# Substitutions in a minibinder against MutT

The target was the DNA mismatch repair protein MutT from Actinomycetes.

Target sequence: MDIRVAAYGVIVDNDRILLAHWNEGGRSGWTLPGGGIDPGEDPVDAVVREIAEETGYEAVAGDLLGIDSHIVPAEARFVEDAGPLHALRIVYRASVVGGTLTNELDGTTDEARWFPLHSIPSRRVELVNVALGMAGLA

Starting binder sequence: NEKSLAEKLGIKEDMLVELEIEFHKFLEEIKEQVKENPDLLKDPEKAAKEFMKIFKKIVGMDKVDNKEFEKIVEKRIKKYLEKLLKKLQ

The predicted pose of the binder on its target:
């Protein structure tokens, strides 16, 4: 069974959470900053790298909030003849220590934005809900 | 040079995996709806088309016009519904 490992950041400041907007092929939803871990890369370095790429911020990873483990069975895979996939999603609390928020117009994310914790957009991937639960914010 | 499905959709490979996780959870919701209304299994092909449209809306892809993706999702749902039908027999 193949394994995929990714690292994501919960970044909360002044009762606001930082989310990344993915915008491909039309309207899309909000997700956590983060992504897959490159070969040989430590998870904390991956989350810092992905935050910089997606938001323009320099961040530091803090507490490990949790590891979500999900088995995607072959019947739920979109890739032809793919076997089951073990998805590990490592979630850190992270803090911004530098940089400025930028929009990425030609990438897989076109905007990152702060949202009040009371007004998180409904069009969001389930990962956001998982991470809010880990952080005790949902 | 063959493009991956993620490249054809214009998304990161990480996001394709997130969509597959969402889809797996959606299949479990389908299972619950079928338990409450087994009449959905009378026409699995029709039900699969309707569920595919609902899935696209849930994940924010309702305006994505990608026939390959739609056929993949519809086929997976149809197979799942046919599996559920077999278990009732």
């Amino acid at each position: 069974m193949d394994i995929r490992v990714a690292a994501y950041g919960v970044i909360v400041d002044n009762d606001r959470i930082l989310l990344a907007h993915w915008n491909e092929g039309g309207r899309s939803g909000w997700t956590l900053p983060g992504g897959g871990i490159d070969p040989g890369e430590d998870p904390v370095d991956a989350v810092v790298r992905e935050i910089a790429e997606e938001t323009g911020y320099e961040a530091v990873a803090g507490d490990l909030l949790g590891i979500d483990s999900h088995i995607v069975p072959a019947e739920a895979r979109f890739v032809e003849d793919a076997g089951p996939l073990h998805a590990l999603r490592i979630v850190y609390r992270a803090s911004v220590v530098g940089g400025t928020l930028t929009n990425e117009l030609d990438g897989t994310t076109d905007e990152a934005r702060w949202f009040p914790l009371h007004s998180i957009p409904s069009r969001r991937v389930e990962l956001v809900n998982v991470a809010l639960g880990m952080a005790g914010l949902a | 040079n063959e493009k991956s499905l993620a490249e054809k959709l214009g998304i990161k490979e990480d996001m394709l995996v997130e969509l597959e996780i969402e889809f797996h959870k959606f299949l479990e919701e389908i299972k619950e709806q079928v338990k409450e209304n087994p009449d959905l299994l009378k026409d699995p092909e029709k039900a699969a088309k309707e569920f595919m449209k609902i899935f696209k809306k849930i994940v924010g892809m309702d305006k994505v016009d990608n026939k390959e993706f739609e056929k993949i999702v519809e086929k997976r749902i149809k197979k799942y519904l046919e599996k559920l039908l077999k278990k009732l027999q």

All structures and binding outcomes here come from computed models of the interface, and none was measured.

## E18D and I72V

The variant carrying E18D and I72V ranked level with the starting design, which remained the incumbent. In binder helix 2, the shorter D18 kept the salt bridge to target R89 but lost the hydrogen bond to target Y8 and contact with L127. In helix 5, binder V72 still rested against target F78. The surviving contacts apparently sufficed.

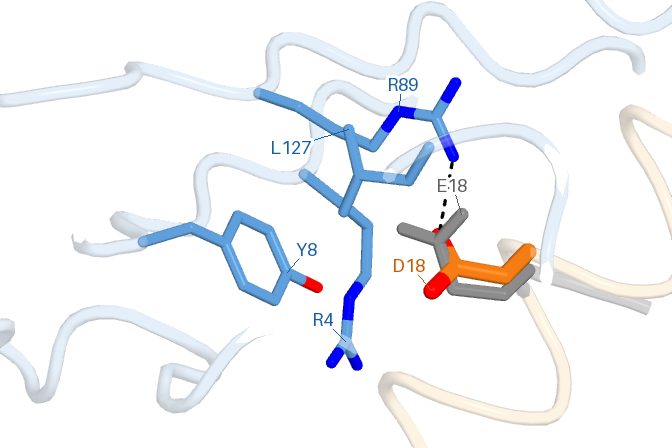
E18D is shown near target Y8, R89 and L127, with the old side chain gray, the new one orange and target residues blue. Throughout, dashed lines are the polar contacts of just the one model drawn; the text follows the consensus of the predictions, so the two can differ.

## I21P and R76Q

Combining I21P with R76Q was predicted to be severely damaging, and neither was kept. Binder position 21 retained contact with target H70 but exchanged R89 for V72, while Q76 preserved a hydrogen bond to the target R77 backbone. Proline lacks a backbone amide hydrogen and may have strained helix 2, although its effect was not isolated.

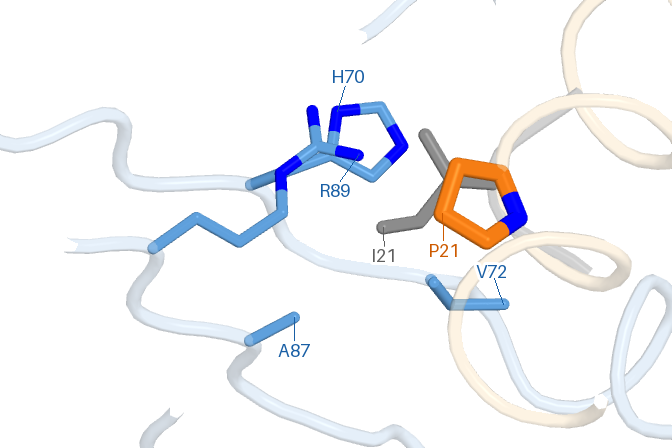
I21P is shown with target H70, V72 and R89.

## E20R and F69V

E20R with F69V produced a large predicted loss and was discarded. Binder E20 had formed a salt bridge with target R77 and a hydrogen bond to the F78 backbone. Arginine lost both and brought a positive charge close to R77. Binder V69 also gave up the contact its aromatic predecessor made with target F78, so either substitution could have contributed.

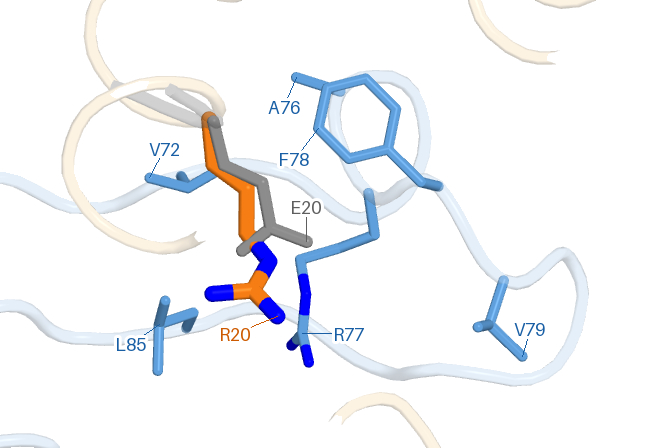
E20R is shown with target V72, R77, F78 and L85.

## E18D and F55L

Together, E18D and F55L were predicted to be tolerated, leaving the incumbent in place. Binder D18 again held only the salt bridge to target R89. In helix 4, L55 lost contact with target F78, perhaps cheaply because several other binder side chains surrounded that ring.

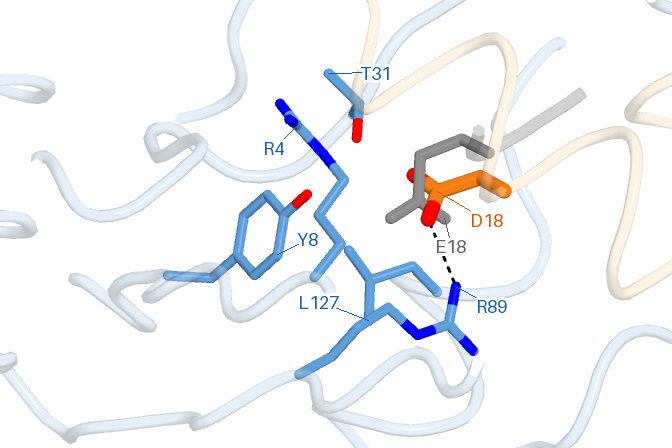
E18D is shown with target R4, Y8, R89 and L127.

## I21V and V64I

I21V and V64I left the ranking essentially unchanged and were not adopted. Binder V21 still met target H70 but no longer reached R89, suggesting that a smaller branched hydrophobic residue was adequate. Binder loop position 64 only grazed the target with either side chain.

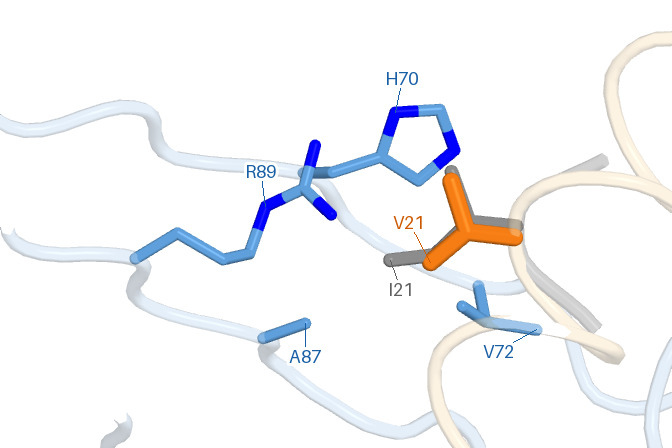
I21V is shown with target H70, A87 and R89.

## K12H and M15I

The pair K12H and M15I was predicted to be neutral, and the incumbent stood. In a binder loop, K12 had formed salt bridges with target E50 and E54 and a hydrogen bond to the G34 backbone. The shorter, largely uncharged histidine lost all of these, so they appeared dispensable in this setting. Binder I15 preserved methionine's hydrophobic contact with target W22.

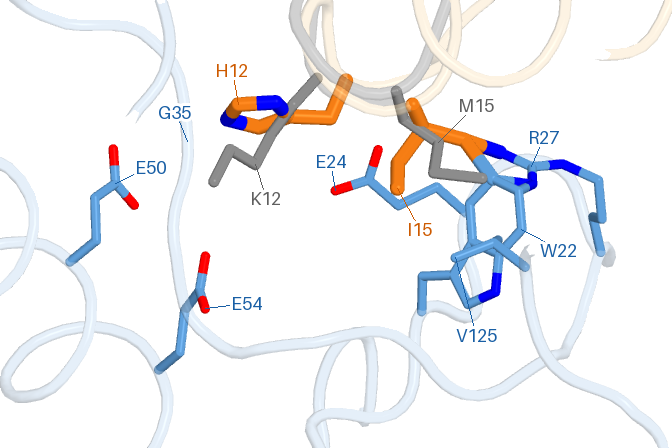
K12H and M15I are shown with target W22, E50 and E54.

## E20D and I72T

With E20D and I72T, the design ranked lower and was set aside. Binder D20 kept the salt bridge to target R77 and the hydrogen bond to the F78 backbone, but no longer lay against F78. Binder T72 still touched that residue, now with a more polar side chain. Poorer nonpolar coverage of target F78 was a possible cause.

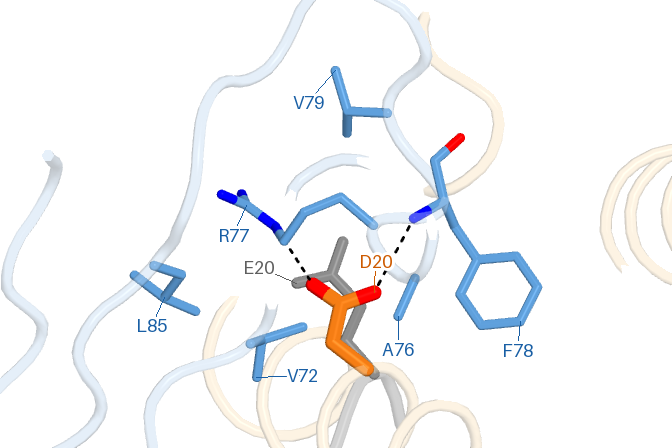
E20D is shown with target V72, R77 and F78.

## L5I and F23Y

L5I and F23Y were predicted to be tolerated but were not carried forward. Binder I5, in helix 1, stayed against target F78, and binder Y23 kept the contacts with target A76 and F78. Retaining aliphatic and aromatic character, respectively, probably preserved the fit.

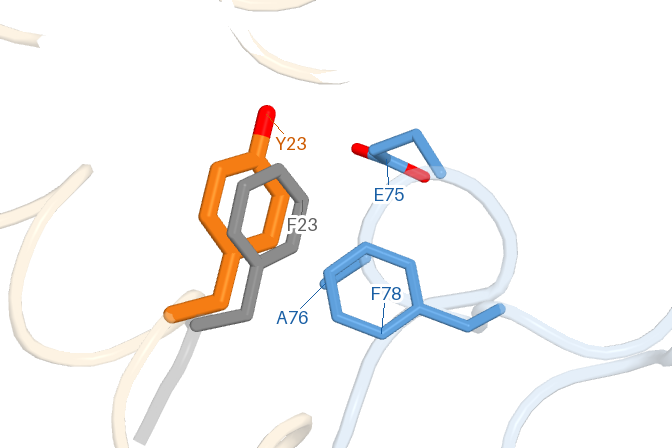
F23Y is shown with target E75, A76 and F78.

## M15I and E20Q

Neither a gain nor a loss was predicted for M15I with E20Q, so the incumbent remained. Binder I15 again contacted target W22. Binder Q20 replaced the salt bridge to target R77 with a hydrogen bond, while still lying against F78 and bonding to its backbone. Glutamate's length and hydrogen bonding therefore seemed more important than its charge.

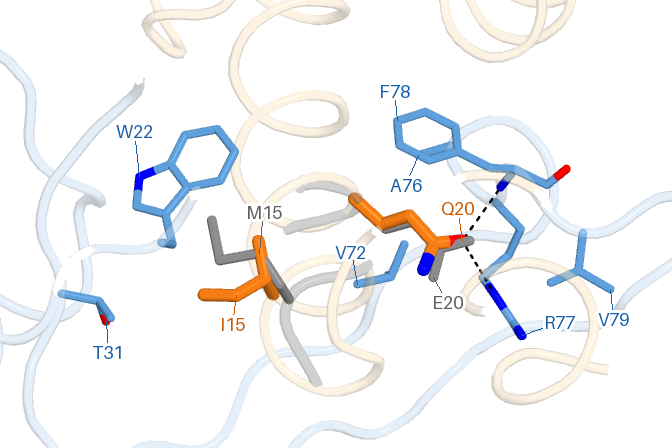
E20Q and M15I are shown with target W22, R77 and F78.

## E18F and E20R

The E18F and E20R variant ranked far lower and was dropped. Its placement on the target was too uncertain for new contacts to be assigned. Chemically, phenylalanine could not reproduce binder E18's polar bonds to target Y8 and R89, and arginine reversed the charge that had paired with target R77. Either might have destabilized the modelled complex.

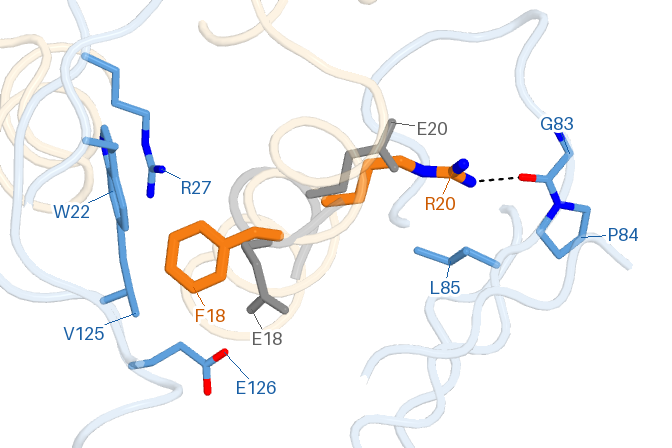
E20R and E18F are shown with target W22, L85, V125 and E126.

## L9G and H24Y

L9G with H24Y made little difference to the ranking, and neither was retained. Binder position 9 was peripheral before and after. Binder Y24 stayed against target P73 but lost contact with A76 and histidine's hydrogen bonds to H70 and the I71 backbone, which therefore appeared nonessential.

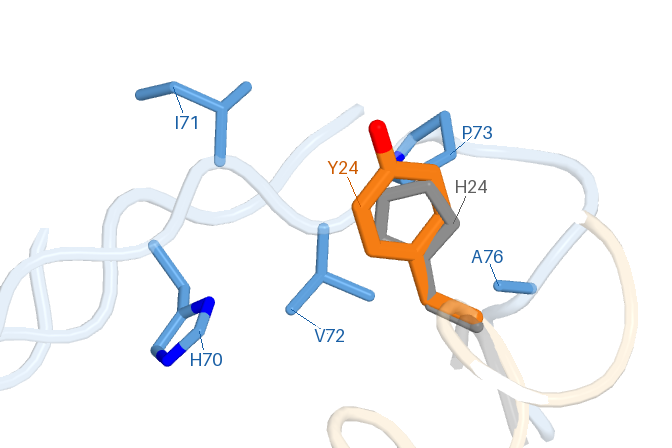
H24Y is shown with target H70, I71, P73 and A76.

## L19Y and I21W

L19Y and I21W together were predicted to diminish binding and were rejected. Binder Y19 made fuller contact than leucine, reaching target R27 and F78. Binder W21 exchanged target R89 for V72 and hydrogen-bonded to E126. However, binder V17 lost contact with target R4, and binder E18 lost its bond to Y8, suggesting that the added bulk shifted helix 2.

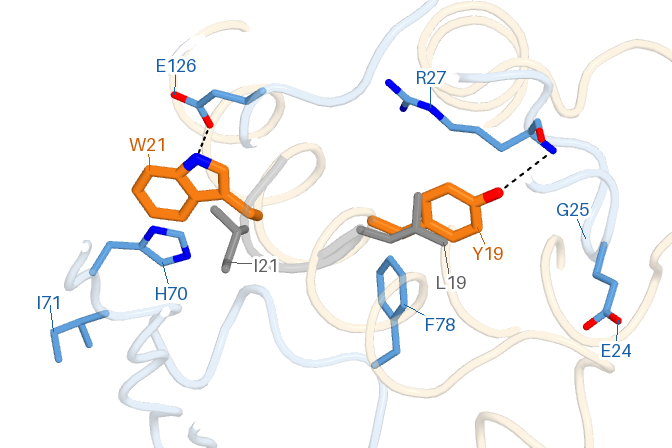
I21W and L19Y are shown with target R27, H70, F78 and E126.

## K75N and R76Y

The variant with K75N and R76Y ranked alongside the incumbent without replacing it. In binder helix 5, N75 gave up a marginal contact with target E80. Binder Y76 traded a hydrogen bond to the target R77 backbone for one to the F78 backbone and also leaned against F78. This may have offset the departure of binder F55 and F69 from that residue.

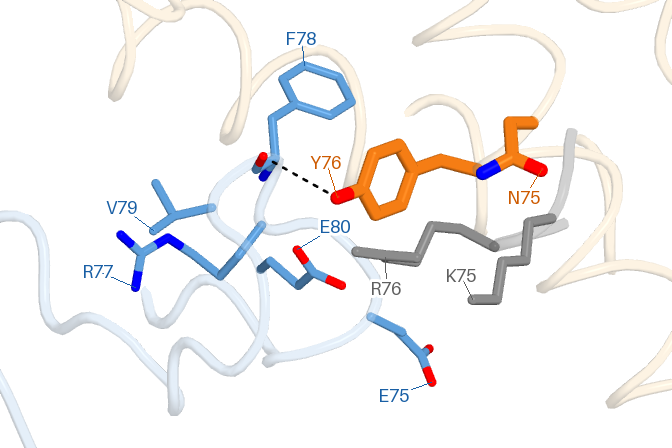
R76Y and K75N are shown with target R77, F78 and E80.

## F23E and V59L

A large predicted loss followed F23E and V59L, and both were discarded. Binder position 59 touched the target only lightly with either residue. Binder E23 still contacted target A76 and F78, but placed a carboxylate where an aromatic ring had covered nonpolar surface. The cost of burying that charge was the likelier explanation.

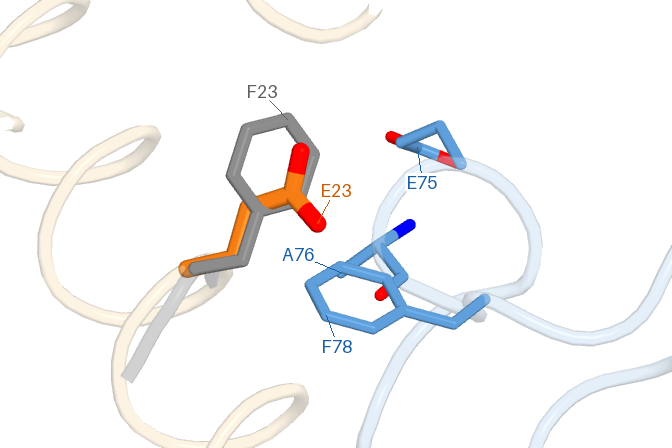
F23E is shown with target E75, A76 and F78.

## L19Y and R76E

L19Y with R76E was predicted to be tolerated, and the incumbent was unchanged. Binder Y19 only brushed the target, while binder E76 lost the hydrogen bond to the target R77 backbone, apparently at little cost. Tolerance of L19Y here pointed toward I21W as the source of the earlier predicted loss, though the pairings differed.

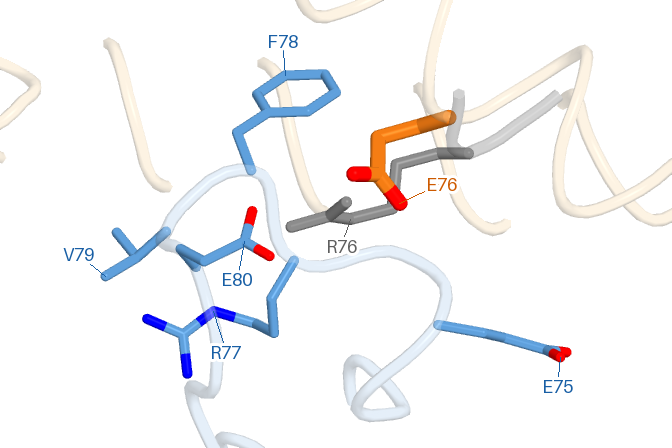
R76E is shown with target E75, R77 and F78.

## E20W and V64T

E20W and V64T lowered the ranking and were not kept. Binder W20 spread across target V72, R77, F78 and L85 but lost the salt bridge and backbone hydrogen bond made by glutamate. Binder T64 gained contact with target G26. The wider hydrophobic contact seemed a poor exchange for the polar bonds at position 20.

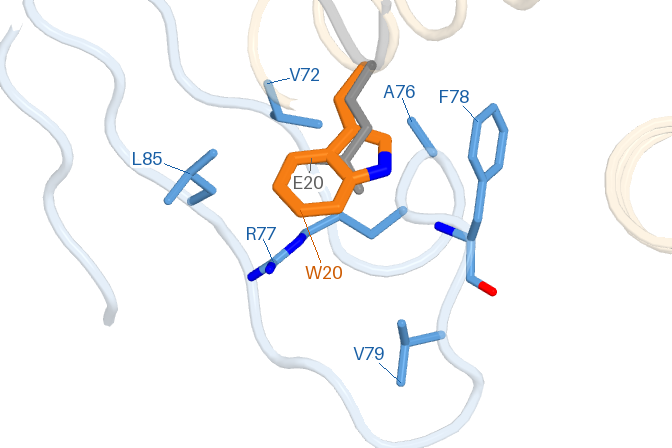
E20W is shown with target V72, R77, F78 and L85.

## M15I and E18H

M15I and E18H were predicted to boost binding, and this variant became the incumbent. Binder I15 contacted target T31 as well as W22. Binder H18 replaced the salt bridge to target R89 with a hydrogen bond, kept the bond to Y8, and lay against Y8, V125 and L127. Histidine plausibly suited this mixed surface by combining a flat ring with polar nitrogens. Earlier variants containing M15I had been neutral, which favored E18H as the cause without isolating it.

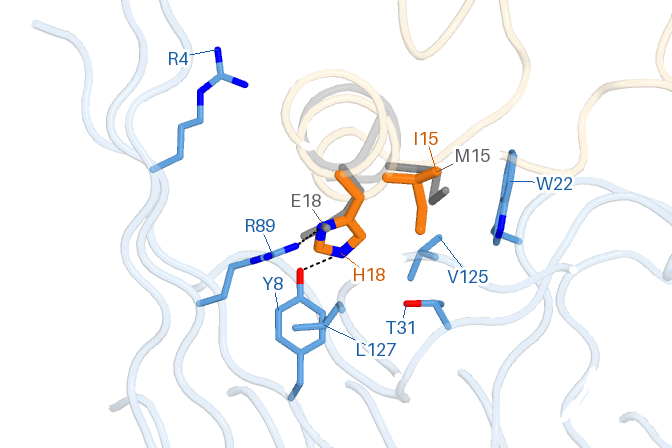
E18H and M15I are shown with target Y8, W22, T31, R89 and L127.

## K12E and H18F

Adding K12E and H18F to the new incumbent was predicted to be strongly damaging, so both were rejected. Binder E12 lost the salt bridges to target E50 and E54, whose charge it now shared. Binder F18 kept only the contact with target V125 and lost the hydrogen bonds to Y8 and R89. A ring alone seemed insufficient at position 18, although the charge reversal may also have contributed.

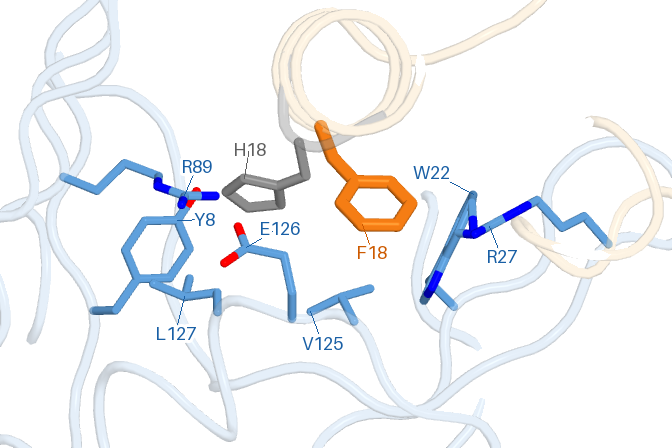
H18F is shown with target Y8, R89, V125 and L127.

## K12R and D14H

K12R and D14H gave a predicted gain over the incumbent and were carried forward. Binder R12 kept the salt bridges to target E50 and E54 but lost the bond to the G34 backbone. Binder H14 retained aspartate's hydrogen bond to target Y8 and contact with G35, and added packing against Y8. That packing, or removal of a negative charge near the target's acidic residues, may have helped, but the substitutions were not tested separately.

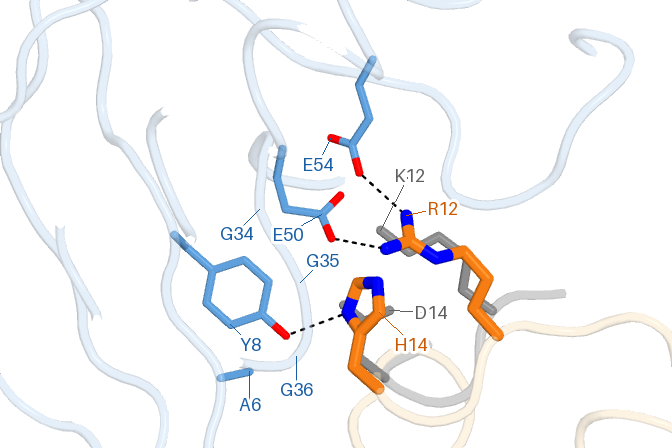
D14H and K12R are shown with target Y8, G35, E50 and E54.

## Final design

The highest-ranking design carried K12R, D14H, M15I and E18H. It ranked above the starting design, and its interface was predicted with confidence.

Final binder sequence: NEKSLAEKLGIREHILVHLEIEFHKFLEEIKEQVKENPDLLKDPEKAAKEFMKIFKKIVGMDKVDNKEFEKIVEKRIKKYLEKLLKKLQ

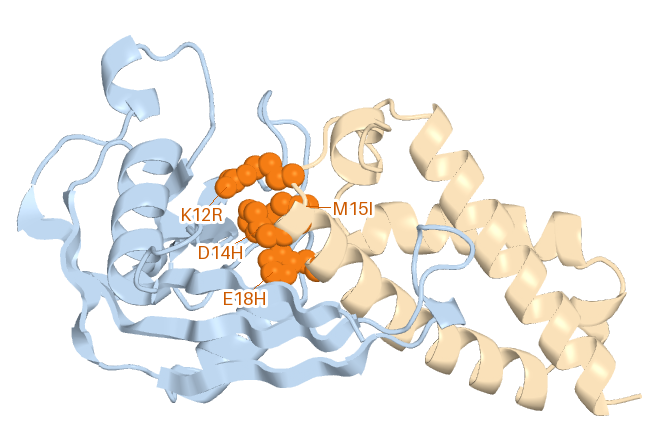
The whole final complex is shown with the target pale blue, the binder pale orange and side chains that differ from the start as orange spheres.

## What the target favors

The predictions favored an interface built on binder helix 2. Histidines at binder positions 14 and 18 supplied both hydrogen bonds and packing at target Y8, with H18 also engaging R89. An aliphatic residue at position 15 suited target W22. Arginine at position 12 complemented target E50 and E54, although those salt bridges were not indispensable.

Around target R77 and F78, the models favored glutamate or glutamine at binder position 20, an aromatic residue at 23, and hydrophobic support from helices 1 and 5. Isoleucine or valine at position 21 suited target H70. Binder positions 24, 55, 75 and 76 were more permissive.

Predicted losses accompanied glutamate at binder positions 12 or 23, phenylalanine at 18, arginine, aspartate or tryptophan at 20, and proline or tryptophan at 21. Each was tested alongside another substitution, so these are provisional choices to avoid.